The target is a bacterial translation elongation factor-like protein.

Target sequence: MAQKTLGQVTHYYDHVGVAVIKLSKGASLKKGDKVQIKGHTTDFSQNVGSLQVDHKDVESVKASDDFGMKVDQKVREGDQILTAA

Starting antibody Fv, with VH and VL each numbered sequentially: VH: QITLKESGPTLVKPTQTLTLTCTFSGFSLTTGLRVVSWIRQPPGKALEWLASILSDGDKLNNPSLKSRLTVTKDTSKNQVVLTMTNMDPVDTATYYCARKLFIRGIFAGFGVWGQGTLVTVSS VL: DIQMTQSPSSLSTSVGDRVTITCRASQGIYSDLAWYQQKPGKAPKLLIYAASRLHSGVASRFSGSGSGTDFTFTISSLQPEDVATYFCQQLLSRPLTFGQGTKLEIK

Folding the sequences together gives this model.
Amino acid sequence: MAQKTLGQVTHYYDHVGVAVIKLSKGASLKKGDKVQIKGHTTDFSQNVGSLQVDHKDVESVKASDDFGMKVDQKVREGDQILTAA
Amino acid sequence: QITLKESGPTLVKPTQTLTLTCTFSGFSLTTGLRVVSWIRQPPGKALEWLASILSDGDKLNNPSLKSRLTVTKDTSKNQVVLTMTNMDPVDTATYYCARKLFIRGIFAGFGVWGQGTLVTVSS
Amino acid sequence: DIQMTQSPSSLSTSVGDRVTITCRASQGIYSDLAWYQQKPGKAPKLLIYAASRLHSGVASRFSGSGSGTDFTFTISSLQPEDVATYFCQQLLSRPLTFGQGTKLEIK
């Protein structure tokens, strides 16, 4: 099992269920990917659904993008985004 | 160009149910991360967030009013509908629909508002 | 719930003066704060987001600063068209809450 760290949560808006994520250099995400979100109090997996860059829906994001991602459960700053096992 | 407009009755009696419709253009609530919200403002008082509905169908209500509020969407008509039960004179307010705005992953606030509709609750 | 308290509740000053309005959150909200302008009979207009970032199309005389619990909104040189009520709003958690507003008038 070779899980890789894709990035981490930098902010969370509970009134919309959206995490702001900073991807590691060289990492990317696309709609339909499966990820694990794991941290101190957080551990769950989900499919990547909605991704948004500069008010526009996008199919994929890379480390240079500032983006938000809808998450299935509450997350906290510092939680890691991992490839799914 | 994004626009929103509220429609519905301007006068309701106490105990009646209020139904307001927000008709919007320039975007859809079918995909993506988009949010339409209802906000009210009693005359001379602060704005109060009521409810939000997201493109994926998630709904969020102000906890203080959650038993009275229903929000739904009709994506084929570009409409969001607010239903509020058991109206009381203290619910007299201008009711707005508005779209949440995200800029570079940051929630920026309510970037586009409808003109608002005054709803008076009176015997 | 996070309560937003504005000061002052009203302000009367002269064209060309610097205007300062403050907003205090009852608990930390990072920089998740917006400022709105509302003229009588009109919907609010977003001026400042993320505490300090100017929204597109907003005049540069408007600015914001602060983080955590204490925030400041400034009009560097008051213009006649700036007569309005100004509101802050926290954007971190629900229920989303607004300040009670500051009425700004020209004497």
């Amino acid at each position: 099992m070779a899980q890789k760290t894709l990035g981490q949560v930098t902010h969370y808006y509970d009134h919309v269920g959206v995490a702001v994520i900073k991807l590691s250099k060289g990492a990317s995400l696309k709609k339909g990917d499966k990820v694990q979100i794991k941290g101190h109090t957080t551990d769950f997996s989900q499919n990547v659904g909605s991704l948004q860059v500069d008010h526009k829906d996008v199919e994929s994001v890379k480390a240079s993008d500032d983006f938000g991602m809808k998450v299935d459960q509450k997350v906290r700053e510092g939680d890691q985004i991992l490839t799914a096992a | 160009q994004i626009t929103l407009k509220e429609s519905g009755p301007t006068l309701v009696k106490p105990t009646q149910t209020l139904t307001l419709t927000c008709t919007f253009s320039g975007f859809s609530l079918t995909t993506g991360l988009r949010v339409v919200s209802w906000i009210r403002q009693p005359p001379g008082k602060a704005l109060e967030w009521l409810a939000s509905i997201l493109s994926d169908g998630d709904k969020l209500n102000n906890p203080s009013l959650k038993s009275r509020l229903t929000v739904t969407k009709d994506t084929s008509k570009n409409q969001v509908v607010l239903t509020m039960t058991n109206m009381d004179p203290v619910d007299t307010a201008t009711y707005y629909c508005a779209r949440k705005l995200f800029i570079r992953g940051i929630f920026a606030g309510f970037g586009v508002w409808g003109q608002g509709t005054l709803v008076t609750v009176s015997s | 719930d996070i309560q937003m308290t504005q000061s002052p509740s009203s302000l009367s000053t002269s064209v060309g003066d610097r205007v300062t309005i403050t907003c205090r959150a009852s608990q930390g909200i990072y920089s998740d704060l917006a400022w709105y302008q509302q003229k009588p009979g009109k919907a609010p207009k977003l001026l400042i987001y993320a505490a300090s970032r100017l929204h597109s199309g907003v005049a540069s005389r408007f600015s914001g600063s602060g983080s955590g619990t204490d925030f400041t909104f400034t009009i560097s040189s008051l213009q006649p068209e700036d007569v309005a009520t100004y509101f802050c709003q926290q954007l971190l958690s629900r229920p989303l809450t607004f300040g009670q507003g500051t009425k700004l008038e020209i004497k």

All structures and outcomes described here are computed predictions, and none has been confirmed by experiment.

## Mutant 1: VH Phe102Met

Problem: What happens when VH Phe102Met replaces an aromatic ring in CDR-H3 with a flexible side chain?

Solution: Predicted affinity decreases, so the starting Fv remains the working design. Neither version can be placed reliably on the target, which leaves no contacts to explain the loss.

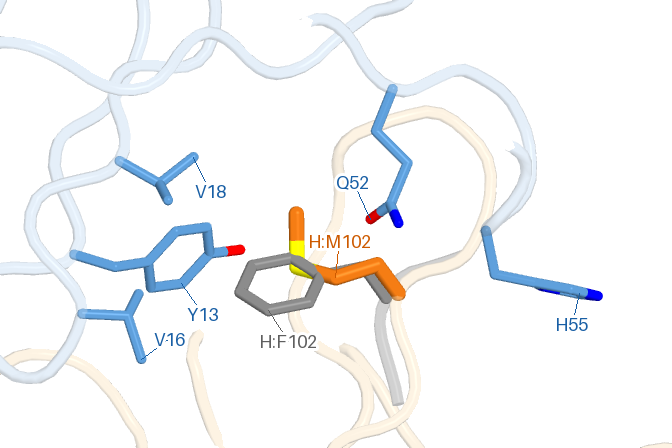
VH Phe102Met, with the old side chain in gray, the new one in orange, and target Tyr13, Val16, Val18, Gln52 and His55 in blue. Only one of the repeated predictions is pictured each time, with dashes for its possible hydrogen bonds; the text counts only contacts that most of the models share.

## Mutant 2: VL Tyr30Trp

Problem: VL Tyr30Trp enlarges an aromatic residue in CDR-L1. How does the mutant fare?

Solution: The mutation is predicted to be deleterious and is dropped. The binding mode is uncertain with either ring, so the cause is unknown.

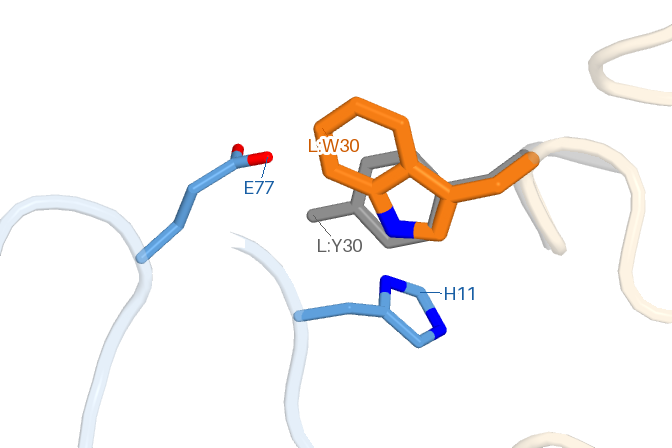
VL Tyr30Trp with target His11 and Glu77.

## Mutant 3: VH Lys100Leu and VL Leu96Thr

Problem: VH Lys100Leu removes a charge from CDR-H3, while VL Leu96Thr puts a smaller, polar residue in CDR-L3. What is their joint effect?

Solution: The result is a large predicted gain, and both mutations enter the working design. The Fv now adopts a well-defined position on the target. VL Thr96 rests against target His15, and VH Leu100 just grazes target His15 and Val16.

Leucine may avoid the cost of burying a charge beside this target loop, and threonine may leave more room for the histidine ring. Because the mutations come together, neither can be credited alone.

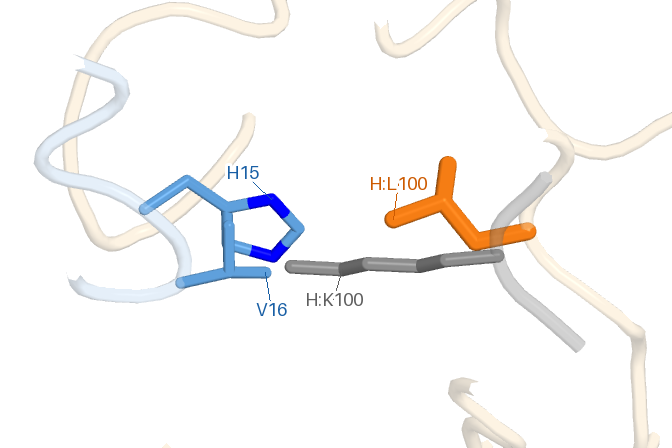
VH Lys100Leu with target His15 and Val16.

## Mutant 4: VH Gly105Ala

Problem: What does adding a methyl group to CDR-H3 through VH Gly105Ala do?

Solution: It is predicted to improve binding and is carried forward. Glycine only brushes target Tyr13, Val20 and Asp66, whereas alanine packs against target Val20, Asp66 and Phe67. The methyl probably fills a small, partly hydrophobic space, and alanine may also steady the loop.

The gain comes despite losses elsewhere: VH Leu33 leaves target Met69, VH Phe102 leaves target Phe67, and VH Arg34 gives up a hydrogen bond to the target His55 backbone.

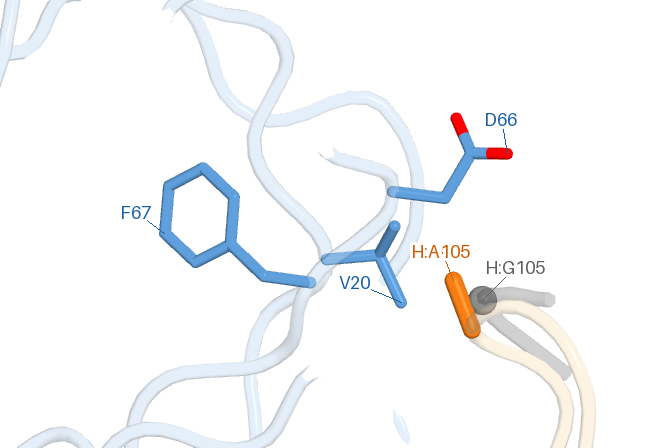
VH Gly105Ala with target Val20, Asp66 and Phe67.

## Mutant 5: VL Asp32Leu

Problem: VL Asp32Leu exchanges an acidic CDR-L1 residue for a nonpolar one of similar shape. What follows?

Solution: Predicted affinity decreases sharply, and aspartate stays. VL Asp32 hydrogen-bonds to target His11 and lies against target His11 and Tyr13. With leucine, the complex no longer has a reliable arrangement. The leucine side chain cannot form hydrogen bonds, which suggests that the polar contact helps position the Fv.

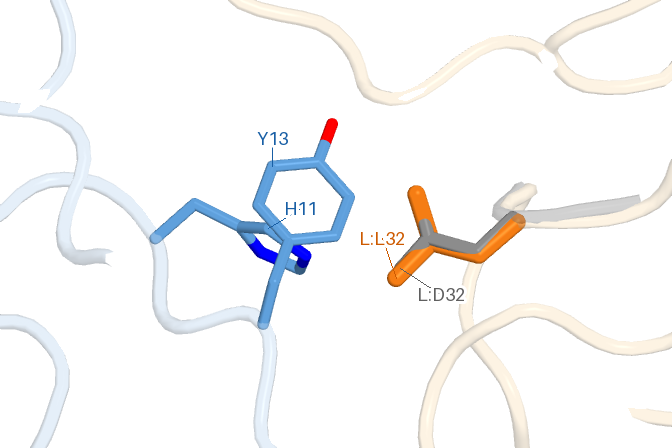
VL Asp32Leu with target His11 and Tyr13.

## Mutant 6: VL Asp32Thr

Problem: How does a small, polar but uncharged residue perform at the same site, in VL Asp32Thr?

Solution: This mutation is predicted to be strongly deleterious and is rejected. Threonine preserves the packing with target His11 and Tyr13 but loses the hydrogen bond to the histidine. Packing alone seems insufficient, and the hydroxyl probably lacks the reach or charge that makes a carboxylate a good partner here.

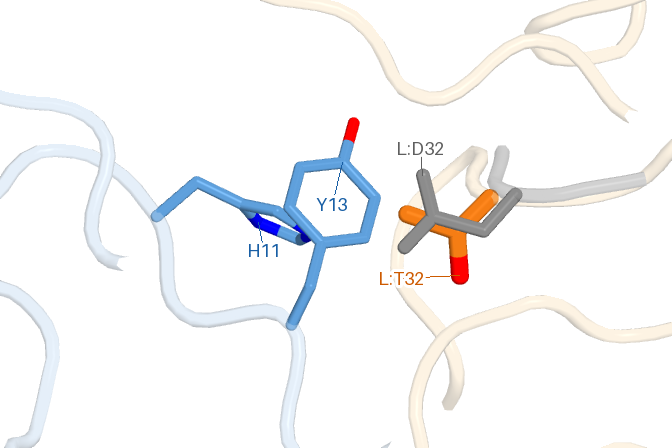
VL Asp32Thr with target His11 and Tyr13.

## Mutant 7: VH Phe102Asp and VL Leu92Ser

Problem: VH Phe102Asp in CDR-H3 and VL Leu92Ser in CDR-L3 each turn a hydrophobic residue polar. How does the pair compare with the working design?

Solution: It brings a large predicted loss, and neither mutation is kept. VH Phe102 packs against target Gln52, while aspartate hydrogen-bonds to target Gln52 and His55. VL Ser92 retains leucine's backbone hydrogen bonds with target Asp14 and His15. Elsewhere, contacts form at target His15 and Val16, but VH Leu33 loses target Val18, among other shifts.

The new hydrogen bonds may not repay the cost of removing water from a carboxylate, although either mutation could be responsible.

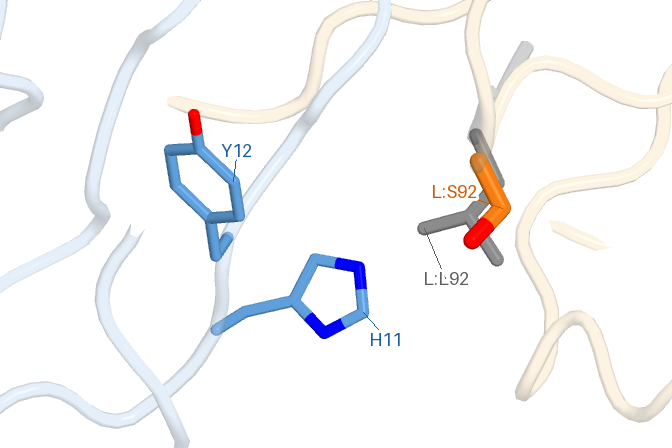
VL Leu92Ser with target His11 and Tyr12.

## Mutant 8: VH Ala105Pro

Problem: What is the effect of constraining the CDR-H3 backbone with VH Ala105Pro?

Solution: It is predicted to impair binding severely, so alanine remains. Proline still meets target Val20 and Asp66 but loses alanine's contact with target Phe67. Its ring restricts backbone angles and removes the amide hydrogen, which may keep the loop from settling into this spot.

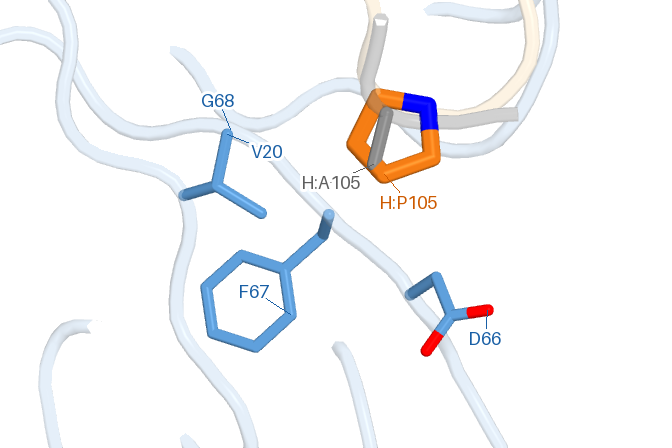
VH Ala105Pro with target Val20, Asp66, Phe67 and Gly68.

## Mutant 9: VH Thr31Arg

Problem: VH Thr31Arg places a long, positively charged side chain in CDR-H1. What is the outcome?

Solution: The mutation is predicted to be neutral and is not adopted. Threonine both touches and hydrogen-bonds to target Asp57, while arginine only touches it. No salt bridge appears, a reminder that neighboring opposite charges do not necessarily pair.

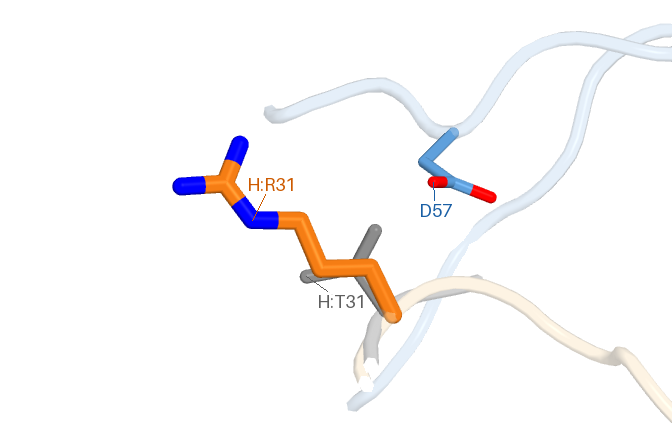
VH Thr31Arg with target Asp57.

## Mutant 10: VH Leu54Tyr

Problem: How does the design respond when VH Leu54Tyr brings a phenol ring into CDR-H2?

Solution: There is a predicted loss, and leucine is retained. Tyrosine keeps leucine's packing with target Lys70 and also reaches target Val16, touching it and hydrogen-bonding to its backbone. Elsewhere, the Fv gains contacts with target His15 and loses some with target Asp54 and Asp57. These changes do not clearly explain the result, but they show that added contacts need not raise predicted affinity.

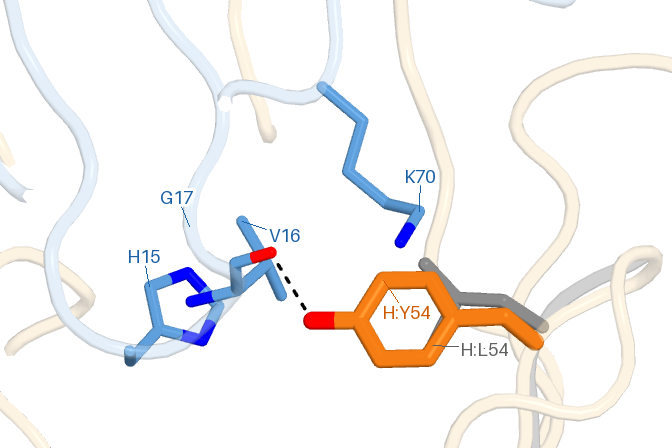
VH Leu54Tyr with target His15, Val16, Gly17 and Lys70.

## Mutant 11: VH Ile103Val

Problem: VH Ile103Val shortens a branched CDR-H3 side chain by one carbon. What changes?

Solution: Predicted affinity stays about the same, and the working design keeps isoleucine. Isoleucine only skims target Asp54, and valine only skims target His55, so neither side chain appears to contribute much to the interface.

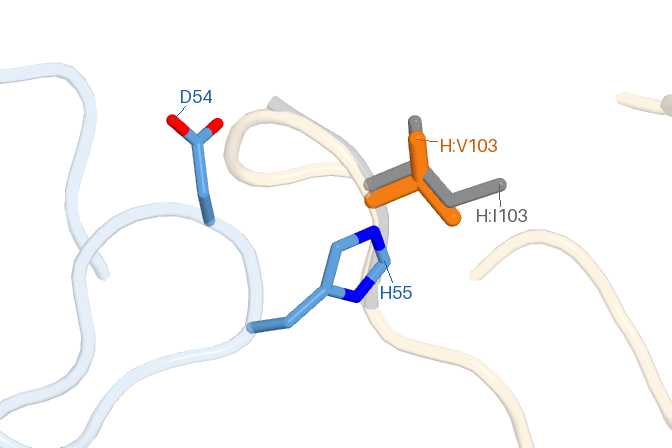
VH Ile103Val with target Asp54 and His55.

## Mutant 12: VL Arg94Thr

Problem: What comes of VL Arg94Thr, which makes a CDR-L3 residue shorter and uncharged?

Solution: The mutation is predicted to impair binding and is set aside. Both residues hydrogen-bond through their backbone to target Asp14 and lie against target His15, so the contacts do not explain the difference. One possibility is lost electrostatic attraction between arginine and target Asp14.

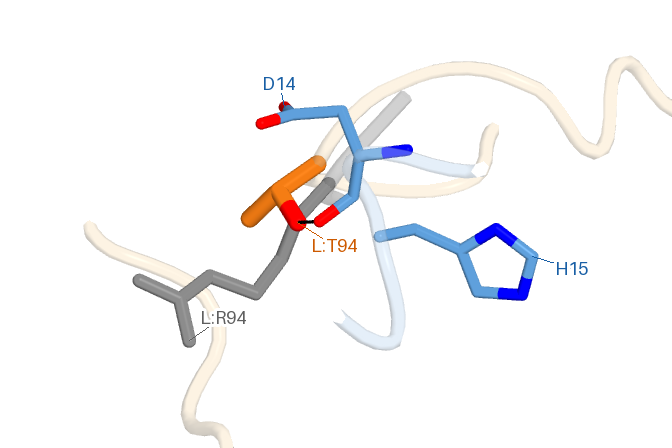
VL Arg94Thr with target Asp14 and His15.

## Mutant 13: VL Asp32Tyr

Problem: VL Asp32Tyr gives CDR-L1 an aromatic ring bearing a hydroxyl. How does it compare with aspartate?

Solution: A large predicted loss results, and aspartate stays. Its hydrogen bond to target His11 and its packing with target His11 and Tyr13 give way to an uncertain binding mode. Taken with leucine and threonine, tyrosine suggests that this site prefers a compact, negatively charged hydrogen-bond acceptor.

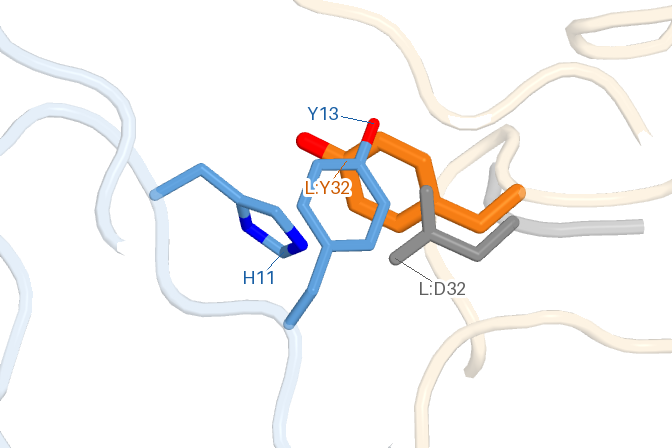
VL Asp32Tyr with target His11 and Tyr13.

## Mutant 14: VH Phe102Asn and VH Ala105Trp

Problem: VH Phe102Asn removes an aromatic side chain from CDR-H3, and VH Ala105Trp adds one farther along. What is the net effect?

Solution: Predicted affinity decreases greatly, and both mutations are discarded. Asparagine gives up phenylalanine's packing with target Gln52 and scarcely reaches target His55. Tryptophan keeps alanine's partners, adds target Val18, Gln52 and Gly68, and hydrogen-bonds to the target Asp66 backbone. Its bulk may displace the loop, but this mutant cannot separate the two mutations.

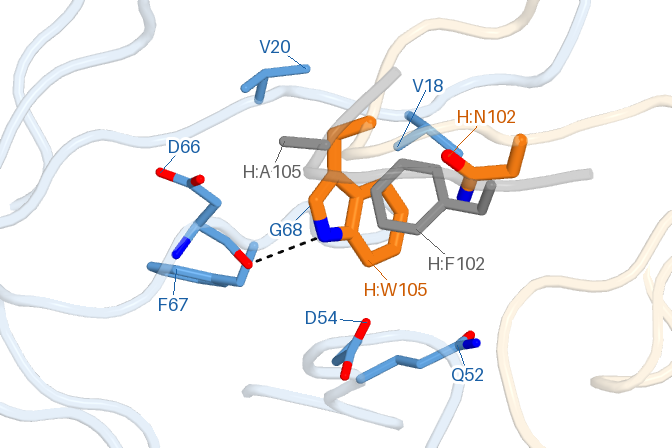
VH Ala105Trp and VH Phe102Asn with target Val18, Val20, Gln52, Asp54, Asp66, Phe67 and Gly68.

## Mutant 15: VH Phe102Arg

Problem: What happens when VH Phe102Arg introduces a positive charge into CDR-H3?

Solution: The change is predicted to be neutral, and phenylalanine remains. Packing against target Gln52 is replaced by a hydrogen bond to it. VH Arg104 gains packing with target Asp66 but loses its backbone hydrogen bond to target Asp54, while VH Thr31 and Leu33 lose packing with target Asp57 and Gln52, respectively. The gains and losses appear to balance.

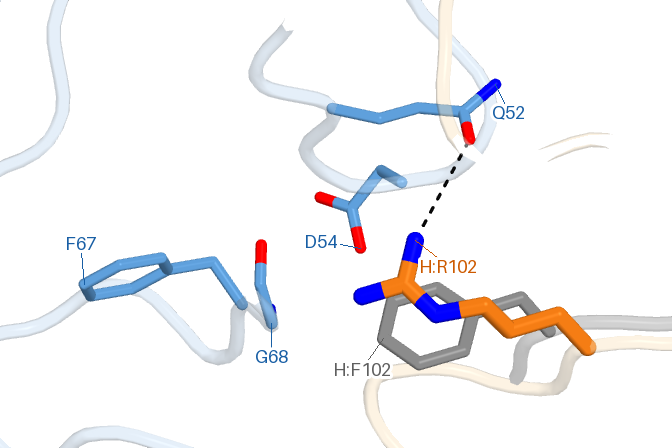
VH Phe102Arg with target Gln52, Asp54, Phe67 and Gly68.

## Mutant 16: VL Tyr30Ser

Problem: VL Tyr30Ser removes a ring from CDR-L1 while keeping a hydroxyl. How does the mutant fare?

Solution: Little change in affinity is predicted, so tyrosine stays. Its ring rests against target His11, which serine hardly reaches. This packing seems dispensable, unlike the hydrogen bond that VL Asp32 makes to the same histidine.

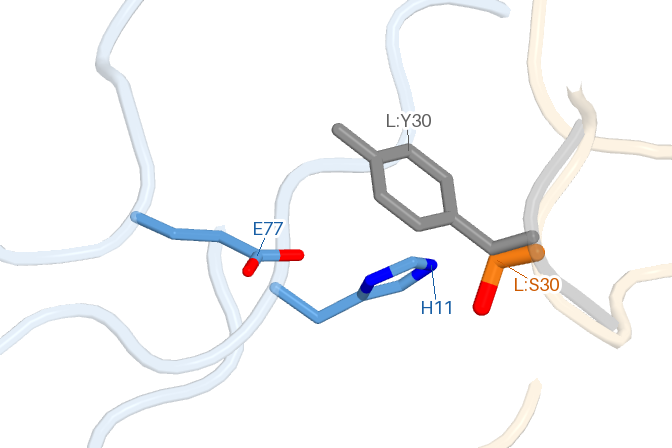
VL Tyr30Ser with target His11 and Glu77.

## Mutant 17: VH Phe107Val

Problem: What results from VH Phe107Val, which trades a CDR-H3 ring for a small, branched side chain?

Solution: Predicted affinity increases, and valine joins the working design. Like phenylalanine, it packs against target Tyr13 and hydrogen-bonds to it through the backbone, but it no longer reaches target Val16 or Val18.

Meanwhile, VH Arg104 gains packing with target Asp66, and VL Arg94 gains a hydrogen bond to the target Asp14 backbone. VH Thr31 and Ala105 lose packing with target Asp57 and Asp66, respectively, and VH Arg104 loses its backbone bond to target Asp54. The smaller residue may let neighboring loops seat more comfortably, though the contacts alone do not establish this.

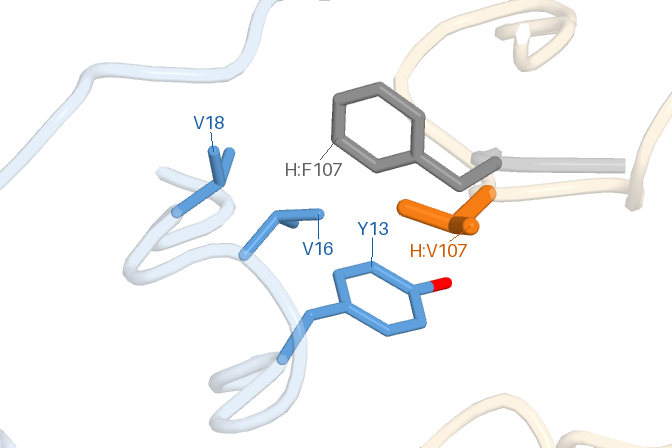
VH Phe107Val with target Tyr13, Val16 and Val18.

## Mutant 18: VH Ala105Trp

Problem: What does VH Ala105Trp in CDR-H3 do as the sole mutation in the working design?

Solution: It is predicted to be highly deleterious, and alanine is kept. Tryptophan maintains contact with target Val20 and Phe67 and adds packing and a hydrogen bond with target Asp66. However, VH Arg104 loses its salt bridge and packing with that aspartate, and VL Arg94 loses its hydrogen bond to the target Asp14 backbone. The large indole probably crowds out interactions worth more than its own.

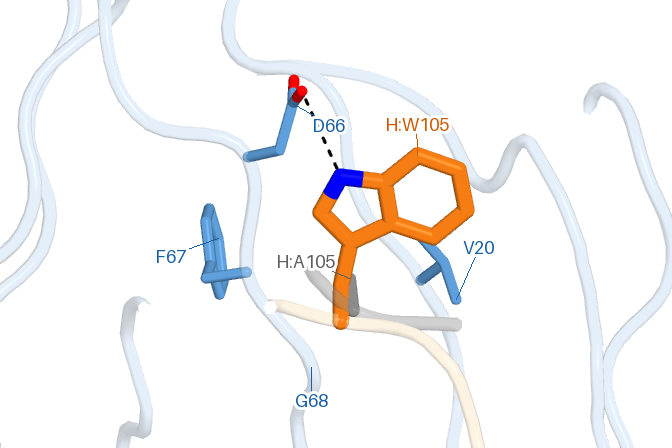
VH Ala105Trp with target Val20, Asp66, Phe67 and Gly68.

## What the predictions favor

Mutant 17 is the best design overall, with a large predicted gain over the start. It carries VH Lys100Leu, VH Gly105Ala, VH Phe107Val and VL Leu96Thr.

Final sequence: VH: QITLKESGPTLVKPTQTLTLTCTFSGFSLTTGLRVVSWIRQPPGKALEWLASILSDGDKLNNPSLKSRLTVTKDTSKNQVVLTMTNMDPVDTATYYCARLLFIRAIVAGFGVWGQGTLVTVSS VL: DIQMTQSPSSLSTSVGDRVTITCRASQGIYSDLAWYQQKPGKAPKLLIYAASRLHSGVASRFSGSGSGTDFTFTISSLQPEDVATYFCQQLLSRPTTFGQGTKLEIK

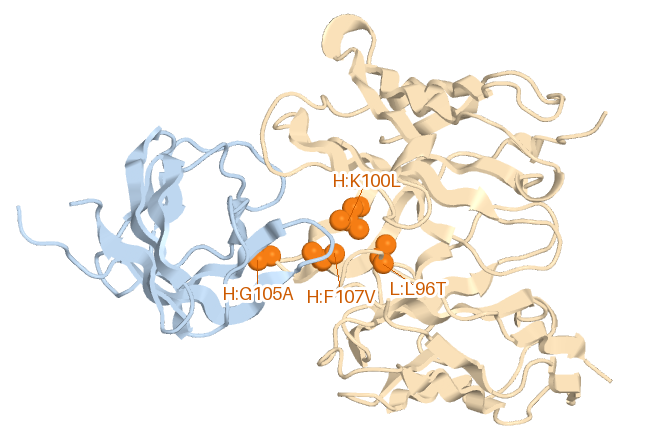
The final complex, with the target in pale blue, the binder in pale orange and side chains that differ from the start as orange spheres.

Along target His11 to Val16, the predictions favor aspartate at VL 32 to hydrogen-bond with target His11. The backbone of VL Leu92 and Arg94 engages the target loop at Asp14 and His15, and arginine is preferred to threonine at VL 94. Beside that loop, leucine at VH 100 and threonine at VL 96 are favored as a pair, while valine at VH 107 is enough to pack against target Tyr13.

At target Val20 and Phe67, the predictions favor alanine at VH 105, which appears large enough to make contact yet small enough to let VH Arg104 pair with target Asp66. The modelled interface also includes salt bridges from VH Arg34 to target Asp57 and from VH Asp56 and Asp58 to target Lys70. VH Leu33 covers target Val18 and Gly68, and VH Leu60 covers target Val16, though no mutant tests these leucines or salt bridges directly.

VH 31, 102 and 103 and VL 30 tolerate some change, although VH Met102 and VL Trp30 are predicted losses in the starting Fv. The predictions argue against tyrosine at VH 54 and, more strongly, against replacing VL Asp32, putting proline or tryptophan at VH 105, or combining VH Asp102 with VL Ser92.